# Substitutions in a minibinder against a DUF3768 domain

The binder covered a stretch of β-strands and neighboring loops on its target, a bacterial DUF3768 domain-containing protein. On this surface, aromatic and other nonpolar side chains lay among acidic and basic ones.

Target sequence: MDAIMNDVKVQRIALLNDAFRKSGFGVVLTCGVQSVHDLQVLLKAVREFNSFDENNDPYGERDFGRINWFGDKVFWKIDYYNRSMDAWEDPLSPNCQRVLTVMLADEY

The starting design was a largely helical minibinder of 81 residues, which met the target through helices 2 and 3 and the loop and short strand between them.

Starting sequence: QKVNLAEVAKEFIKRQEFKSEAEKKRYVKLLGFIRATSKNQLFSKEQAIKEIAKLSKFINGEPLTDEAKEIIEEVYDEKAQ

A model of the two together, with the target as the first chain:
Amino acid sequence: MDAIMNDVKVQRIALLNDAFRKSGFGVVLTCGVQSVHDLQVLLKAVREFNSFDENNDPYGERDFGRINWFGDKVFWKIDYYNRSMDAWEDPLSPNCQRVLTVMLADEY
Amino acid sequence: QKVNLAEVAKEFIKRQEFKSEAEKKRYVKLLGFIRATSKNQLFSKEQAIKEIAKLSKFINGEPLTDEAKEIIEEVYDEKAQ
């Protein structure tokens, strides 16, 4: 029973994350990403991203991924904020504010 | 009860006794990723462990060790005082 409810919850989270990513809203670009080849085409590739598997999305939430982009390793990640933008919020809450960050892997 | 995730990761790396330079590099990389994405976001203990474990698997291909989880719990216990 609990495992079935968790699967339903995860599927709902994944649907919300897909819709958010495909909308193109709420995107934050790190400094390094702004210098990549054809940035606007990269952002389209993020919106259309569908290369999820158990290795890169082990919880099935579809909330982060990676793209090899003209020699750059690009990461994207959705974070779930409360309305005050200072703490984690349940991704199923109507109060959840999603932010998608696009970054270079080697900026760290 | 809620702590900045980047501060959790910083304390966790500071308290680790690394068995190799490769292990140290993996955790430093994980901290860098957390700082780029979640530096101003407060997490509860359960959500912090889940998030850091997800990122460790994604970035390094490895689950968190029990030792790493214990350190995260210690950080939360100290902040609750």

All structures, and all gains, losses and neutral effects described here, were computed rather than measured. Each trial altered the parent sequence, meaning the best design up to that point, and was judged against it. Substitutions always refer to the binder.

## Trial 1: Leu55Lys

The modeled substitution was Leu55Lys, and it appeared to impair binding severely. Leu55, in helix 3, had rested against target Lys77, whereas the variant could not be placed reliably on the target. Leucine can pack along the hydrocarbon part of a lysine, and replacing it probably forced like charges together in a sheltered site.

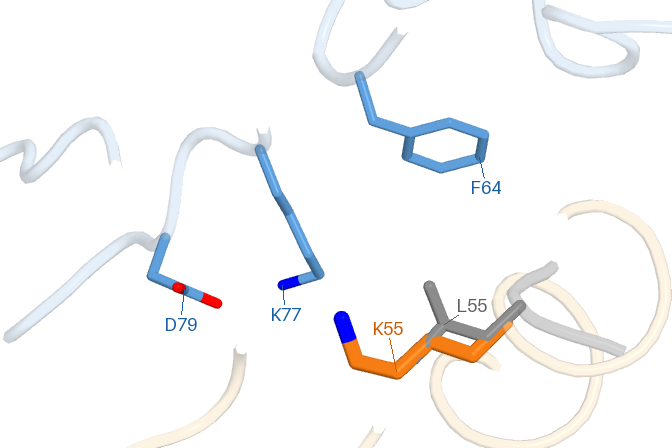
Leu55Lys is overlaid on the parent's pose, with the old side chain gray, the new one orange, and target Phe64, Lys77 and Asp79 blue. In every panel, a dashed line is a polar contact in that particular model; only those that persist from model to model count as bonds in the text.

## Trial 2: Phe58Asp

The predicted effect of Phe58Asp was to reduce binding. From helix 3, the phenylalanine had contacted target Asn56, Phe64, Gly65, Arg66 and Phe75. Aspartate kept only the packing on Phe64 and a backbone hydrogen bond to Arg66, and binder Ser38 and Lys54 also lost contacts. A short, charged side chain was presumably a poor cover for this partly aromatic patch.

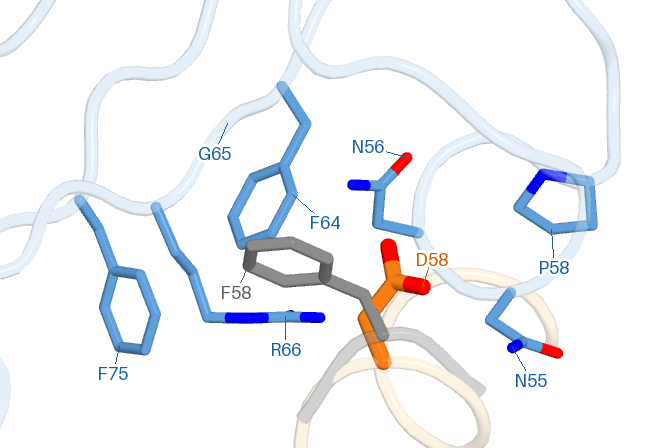
Phe58Asp is shown with target residues including Phe64, Arg66 and Phe75.

## Trial 3: Lys54Phe

Binding after Lys54Phe was predicted to be far worse than that of the parent sequence. Lys54, in helix 3, had lain against target Tyr59 and Phe64 while forming salt bridges with target Glu61 and Asp63. No convincing complex emerged for the variant. A phenyl ring might have suited the aromatic neighbors, but it offered the acids no partner, which likely explained the loss.

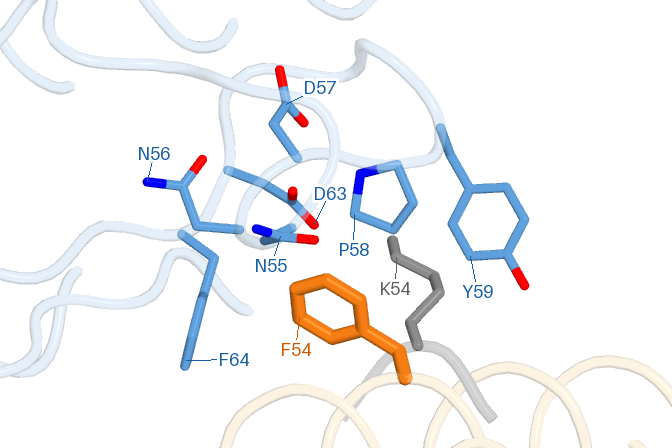
Lys54Phe is shown with target residues including Tyr59, Asp63 and Phe64.

## Trial 4: Gly32Met and Gln47Arg

Gly32Met and Gln47Arg were modeled together and appeared to weaken binding. In helix 2, methionine turned a glancing contact with target Tyr108 into packing, while in helix 3, arginine lay against target Trp88 as glutamine had. Elsewhere, binder Phe58 lost its contact with target Gly65 and its backbone hydrogen bond to target Arg66. The added bulk may have shifted the binder, although neither substitution could be blamed alone.

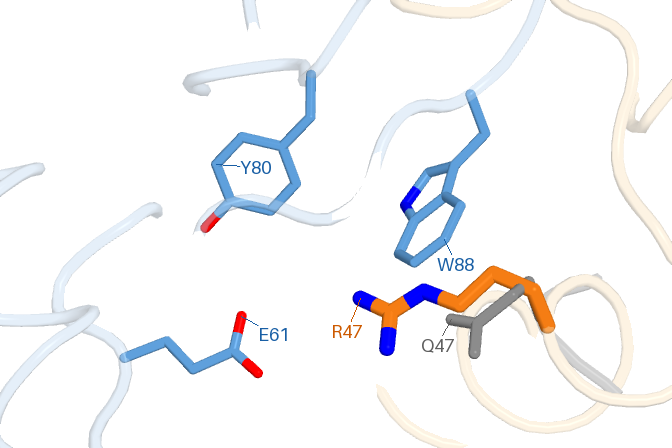
Gln47Arg is shown with target Glu61, Tyr80 and Trp88.

## Trial 5: Phe33Trp

Relative to the parent sequence, Phe33Trp reduced predicted binding. Phe33, in helix 2, had packed against target Phe75 and Met103. Tryptophan kept those partners and reached target Ala105, but the hydrogen bond from binder Ser38 to target Asp79 disappeared. The larger ring may have been accommodated at the expense of the nearby binder loop.

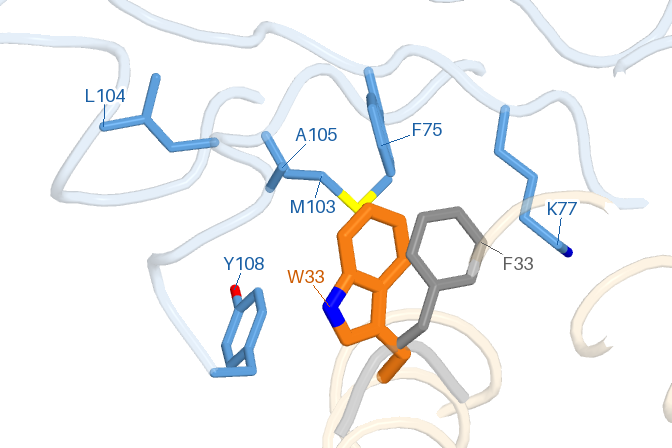
Phe33Trp is shown with target residues including Phe75, Met103 and Ala105.

## Trial 6: Thr37Asn

With Thr37Asn, computed binding was worse than that of the parent sequence. The helix 2 threonine had touched target Lys77 and Met103, and asparagine retained only Met103. Binder Ser38 again lost its hydrogen bond to target Asp79. Threonine's compact, methyl-bearing side chain probably fitted here better than a more polar amide.

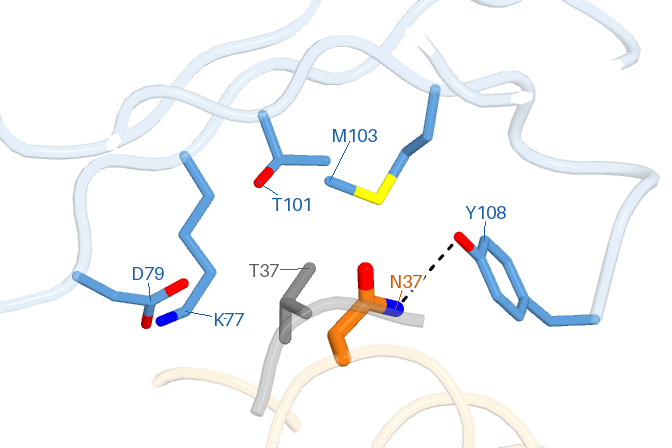
Thr37Asn is shown with target residues including Lys77, Asp79 and Met103.

## Trial 7: Lys79Leu

When Lys79Leu was modeled, it appeared to leave binding essentially unaffected. Neither side chain at this helix 4 position made a lasting contact with the target, consistent with a site outside the interface. The substitution was not retained.

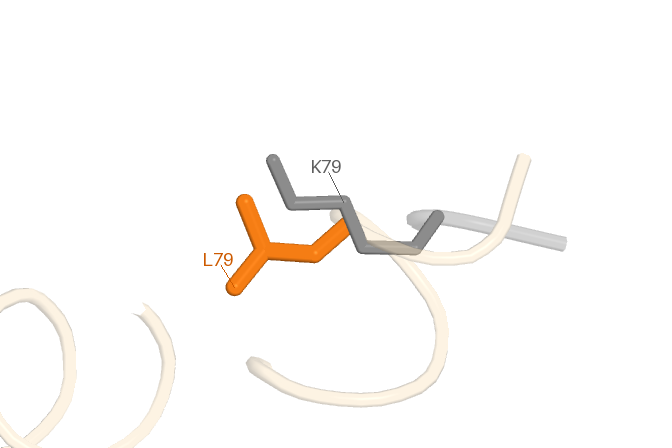
Lys79Leu is shown with no target residue near enough to be drawn.

## Trial 8: Phe33Glu

Phe33Glu greatly reduced predicted binding. The helix 2 ring had covered target Phe75 and Met103, and with glutamate in its place no dependable binding arrangement was found. The likely cost was that of stripping water from a carboxylate against a nonpolar surface. Together with the tryptophan result, this suggested that both hydrophobicity and size mattered here.

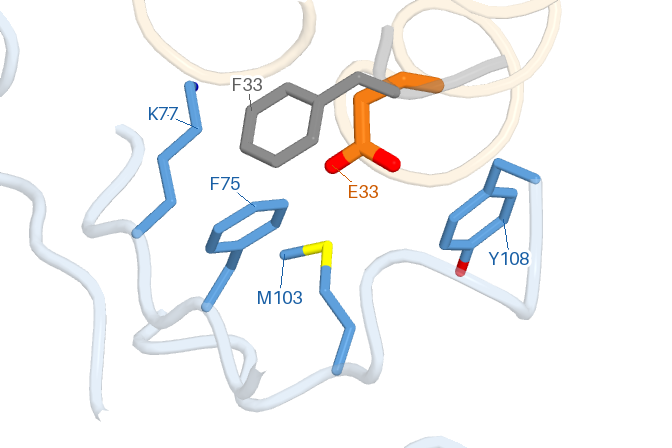
Phe33Glu is shown with target Phe75, Lys77, Met103 and Tyr108.

## Trial 9: Gln41Glu

After Gln41Glu, binding was expected to be much poorer than that of the parent sequence. Gln41, in the binder's strand, had hydrogen-bonded to the backbone of target Tyr80 and nestled against target Tyr81, Ala87 and Trp88. The variant's position on the target was uncertain. Because glutamate has nearly the shape of glutamine, its charge was the probable cause, particularly with target Asp79 and Asp86 nearby.

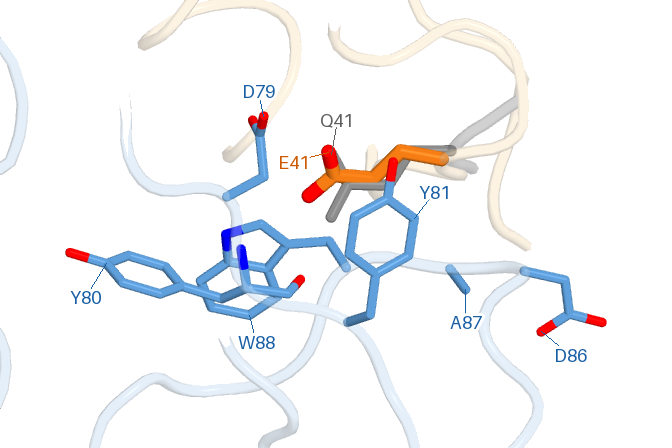
Gln41Glu is overlaid on the parent's pose, with target residues including Asp79, Tyr80, Asp86 and Trp88.

## Trial 10: Ser38Lys

The model of Ser38Lys indicated a large impairment of binding. This loop serine had hydrogen-bonded to target Asp79. Although lysine could in principle pair with that acid, no well-defined complex resulted. Its length, or repulsion from target Lys77, may have outweighed the attraction.

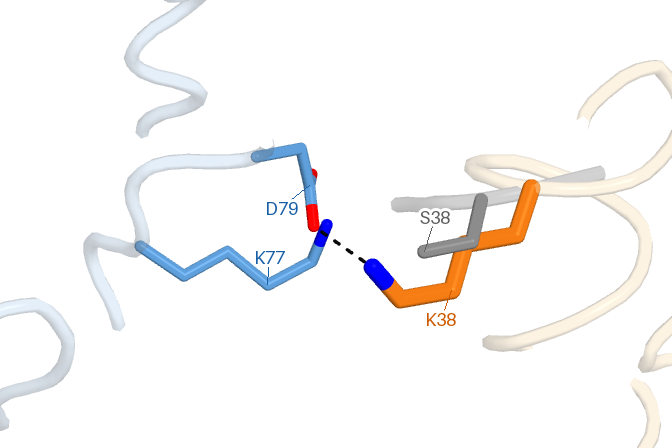
Ser38Lys is shown with target Lys77 and Asp79.

## Trial 11: Asn40His and Gln41Met

Together, Asn40His and Gln41Met did essentially nothing to predicted binding. Binder loop residue 40 only grazed target Asp86 in either form. Met41 replaced the hydrogen bond to target Tyr80 with packing and kept glutamine's other neighbors. Hydrogen bonds appeared from binder Lys2 and Thr37 to target Trp88 and Tyr81, respectively, while binder Phe58 and Ile59 lost some packing.

The pair was not carried forward. It nevertheless suggested that position 41 could do without its hydrogen bond, supporting charge as the difficulty with glutamate.

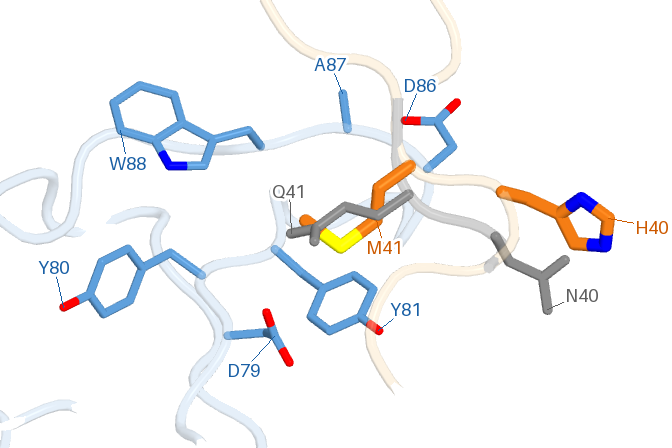
Asn40His and Gln41Met are shown with target residues including Tyr80, Tyr81, Asp86 and Trp88.

## Trial 12: Thr37Asp and Phe58Thr

Computed binding after Thr37Asp and Phe58Thr fell far below that of the parent sequence. Thr37 had contacted target Lys77 and Met103, and Phe58 had covered the patch around target Phe64 and Phe75. The variant gave no trustworthy arrangement from which to read new contacts. Both substitutions removed nonpolar surface, a plausible cause, but their shares could not be separated.

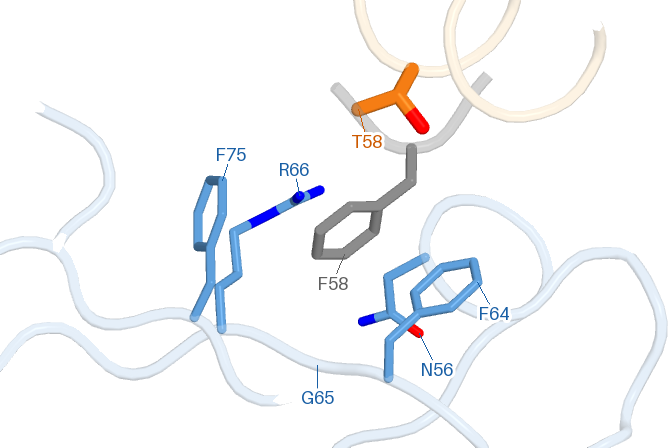
Phe58Thr is overlaid on the parent's pose, with target residues including Phe64, Arg66 and Phe75.

## Trial 13: Ala36Lys and Ser38His

Ala36Lys and Ser38His, modeled as a pair, appeared to enhance binding. In helix 2, Lys36 preserved alanine's contact with target Tyr108 and added a hydrogen bond to the backbone of target Glu107. His38 hydrogen-bonded to target Lys77 as well as to serine's partner, Asp79, while binder Thr37 lost its packing on Lys77.

Unlike lysine, histidine is usually neutral and can both donate and accept hydrogen bonds, which may have suited these adjacent opposite charges. The gain could be assigned only to the pair, and both substitutions entered the parent sequence.

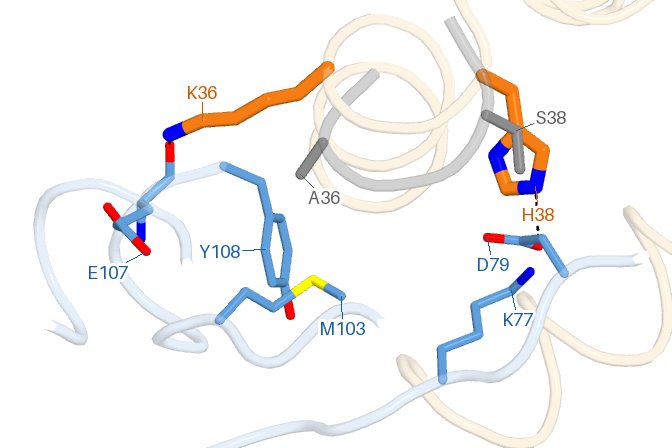
Ala36Lys and Ser38His are shown with target residues including Lys77, Asp79, Glu107 and Tyr108.

## Trial 14: Ser56Ala

The computed effect of Ser56Ala was to reduce binding relative to the new parent sequence. Neither residue at this helix 3 position engaged the target consistently, so the contacts did not explain the result.

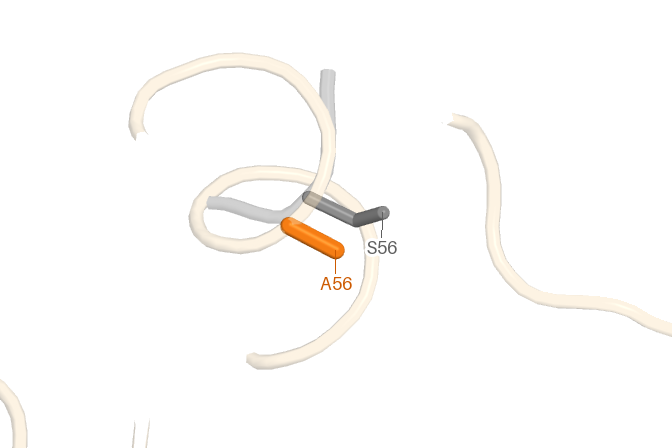
Ser56Ala is shown with no target residue near enough to be drawn.

## Trial 15: His38Gln

Binding after His38Gln was predicted to be weaker than that of the parent sequence. Glutamine maintained the loop's hydrogen bond to target Asp79 but not the one to target Lys77. Since binder Lys36 was unchanged, the trial showed that the residue at position 38 mattered in itself. The rigid imidazole perhaps presented its polar atoms more suitably than a flexible amide.

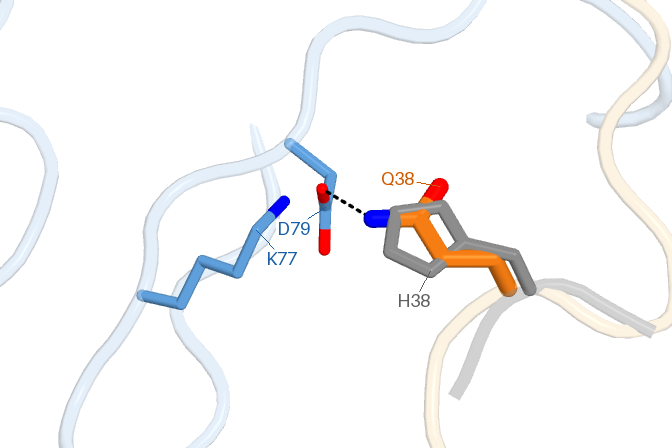
His38Gln is shown with target Lys77 and Asp79.

## Trial 16: Ser44Pro

The substitution modeled here was Ser44Pro, and it appeared to strengthen binding. Ser44, in the binder's strand, had made no persistent target contact. Proline packed against target Trp88, and binder His38 gained packing on target Asp79. Proline rings often sit favorably against aromatic side chains, and the restricted backbone may also have steadied this segment. Pro44 was carried forward.

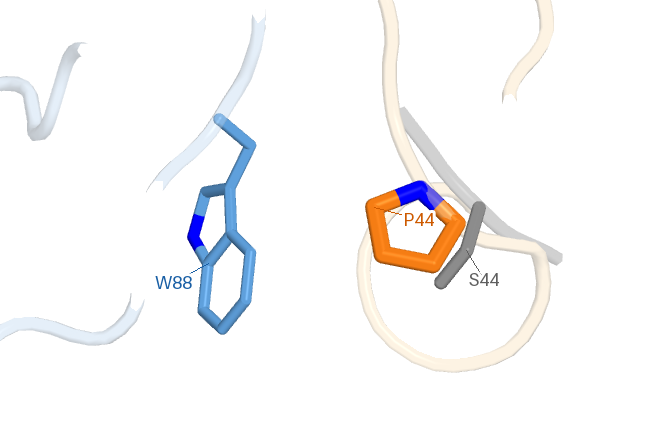
Ser44Pro is shown with target Trp88.

## Trial 17: Phe43Val

Phe43Val lowered predicted binding relative to the parent sequence. Both side chains reached target Trp88 from the binder's strand, but contacts shifted elsewhere. Binder Phe33 lost target Tyr108, and binder His38 lost its hydrogen bond to target Lys77 and its packing on target Asp79. New contacts, including a hydrogen bond from binder Gln47 to Trp88, evidently did not compensate. The smaller valine may have let the binder settle less favorably.

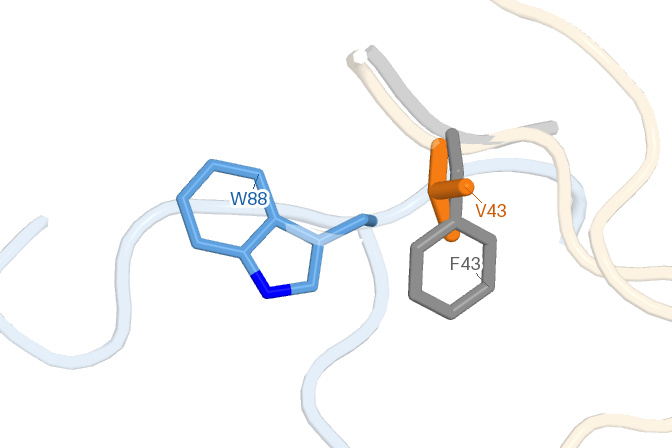
Phe43Val is shown with target Trp88.

## Trial 18: Leu55Ile

With Leu55Ile, expected binding was on par with that of the parent sequence. Leucine by then touched target Phe64 and Lys77, whereas isoleucine touched only Lys77. Among other shifts, binder Phe33 picked up target Phe64 and binder Lys57 lost target Pro58. The position seemed to tolerate another aliphatic shape, though it had not tolerated lysine's charge. Leucine was kept.

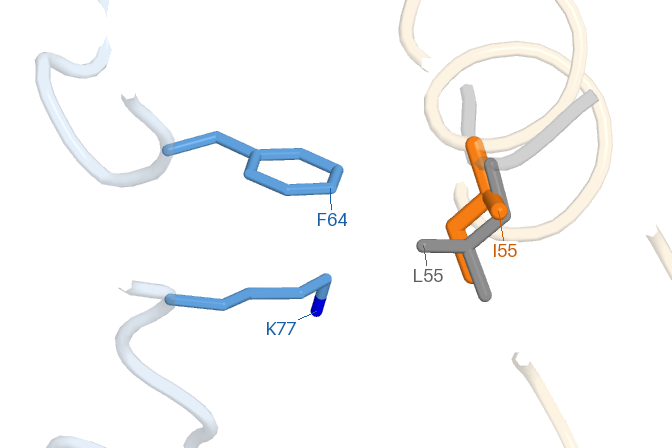
Leu55Ile is shown with target Phe64 and Lys77.

## Trial 19: Phe58Leu

Modeling of Phe58Leu indicated enhanced binding. In the parent sequence, the ring had packed against target Phe64 and Arg66. Leucine contacted target Phe64, Gly65, Phe75 and Lys77 and preserved the backbone hydrogen bond to Arg66. Nearby, binder Lys50 gained target Tyr59, and binder Lys57 gained target Phe64 and a hydrogen bond to the backbone of target Asn55.

Binder Phe33 and Thr37 lost some packing, and His38 lost its hydrogen bond to target Lys77, which therefore seemed dispensable. Leucine probably seated helix 3 better while supplying the nonpolar surface that aspartate had lacked. The substitution was retained.

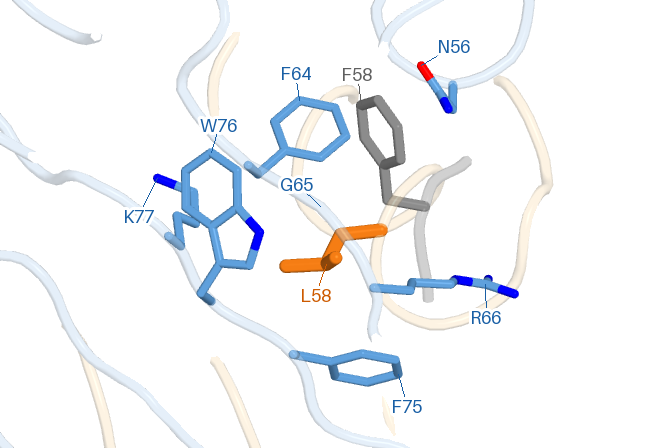
Phe58Leu is shown with target residues including Phe64, Gly65, Phe75 and Lys77.

## The resulting design

The best design carried Ala36Lys, Ser38His, Ser44Pro and Phe58Leu. It was predicted to bind far better than the starting design, and its interface was modeled with confidence.

Final sequence: QKVNLAEVAKEFIKRQEFKSEAEKKRYVKLLGFIRKTHKNQLFPKEQAIKEIAKLSKLINGEPLTDEAKEIIEEVYDEKAQ

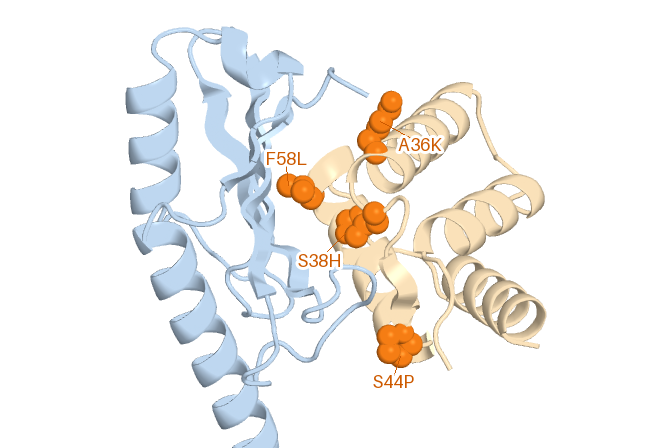
The final complex is shown with the target pale blue, the binder pale orange and the substituted side chains as orange spheres.

## What the predictions favored

Over target Phe64, Phe75, Met103 and the stem of Lys77, the predictions favored nonpolar binder side chains of the appropriate size: phenylalanine at 33, leucine or isoleucine at 55, and leucine at 58. Beside this patch, they favored lysine at binder position 54, which combined packing with salt bridges to target Glu61 and Asp63.

Around target Trp88, binder Leu42 formed backbone hydrogen bonds with the target loop. The preferred binder side chains there were an uncharged residue at 41, phenylalanine at 43 and proline at 44. Near target Lys77 and Asp79, the preference was for threonine at binder position 37 and histidine at 38, accompanied by Lys36 against target Tyr108, although that lysine was never tested alone.

The changes to avoid were chiefly those of charge. Every large predicted loss involved introducing a charge at the interface or removing that of binder Lys54. Extra bulk, as in Phe33Trp, could also lower predicted binding even when it reached a new target residue.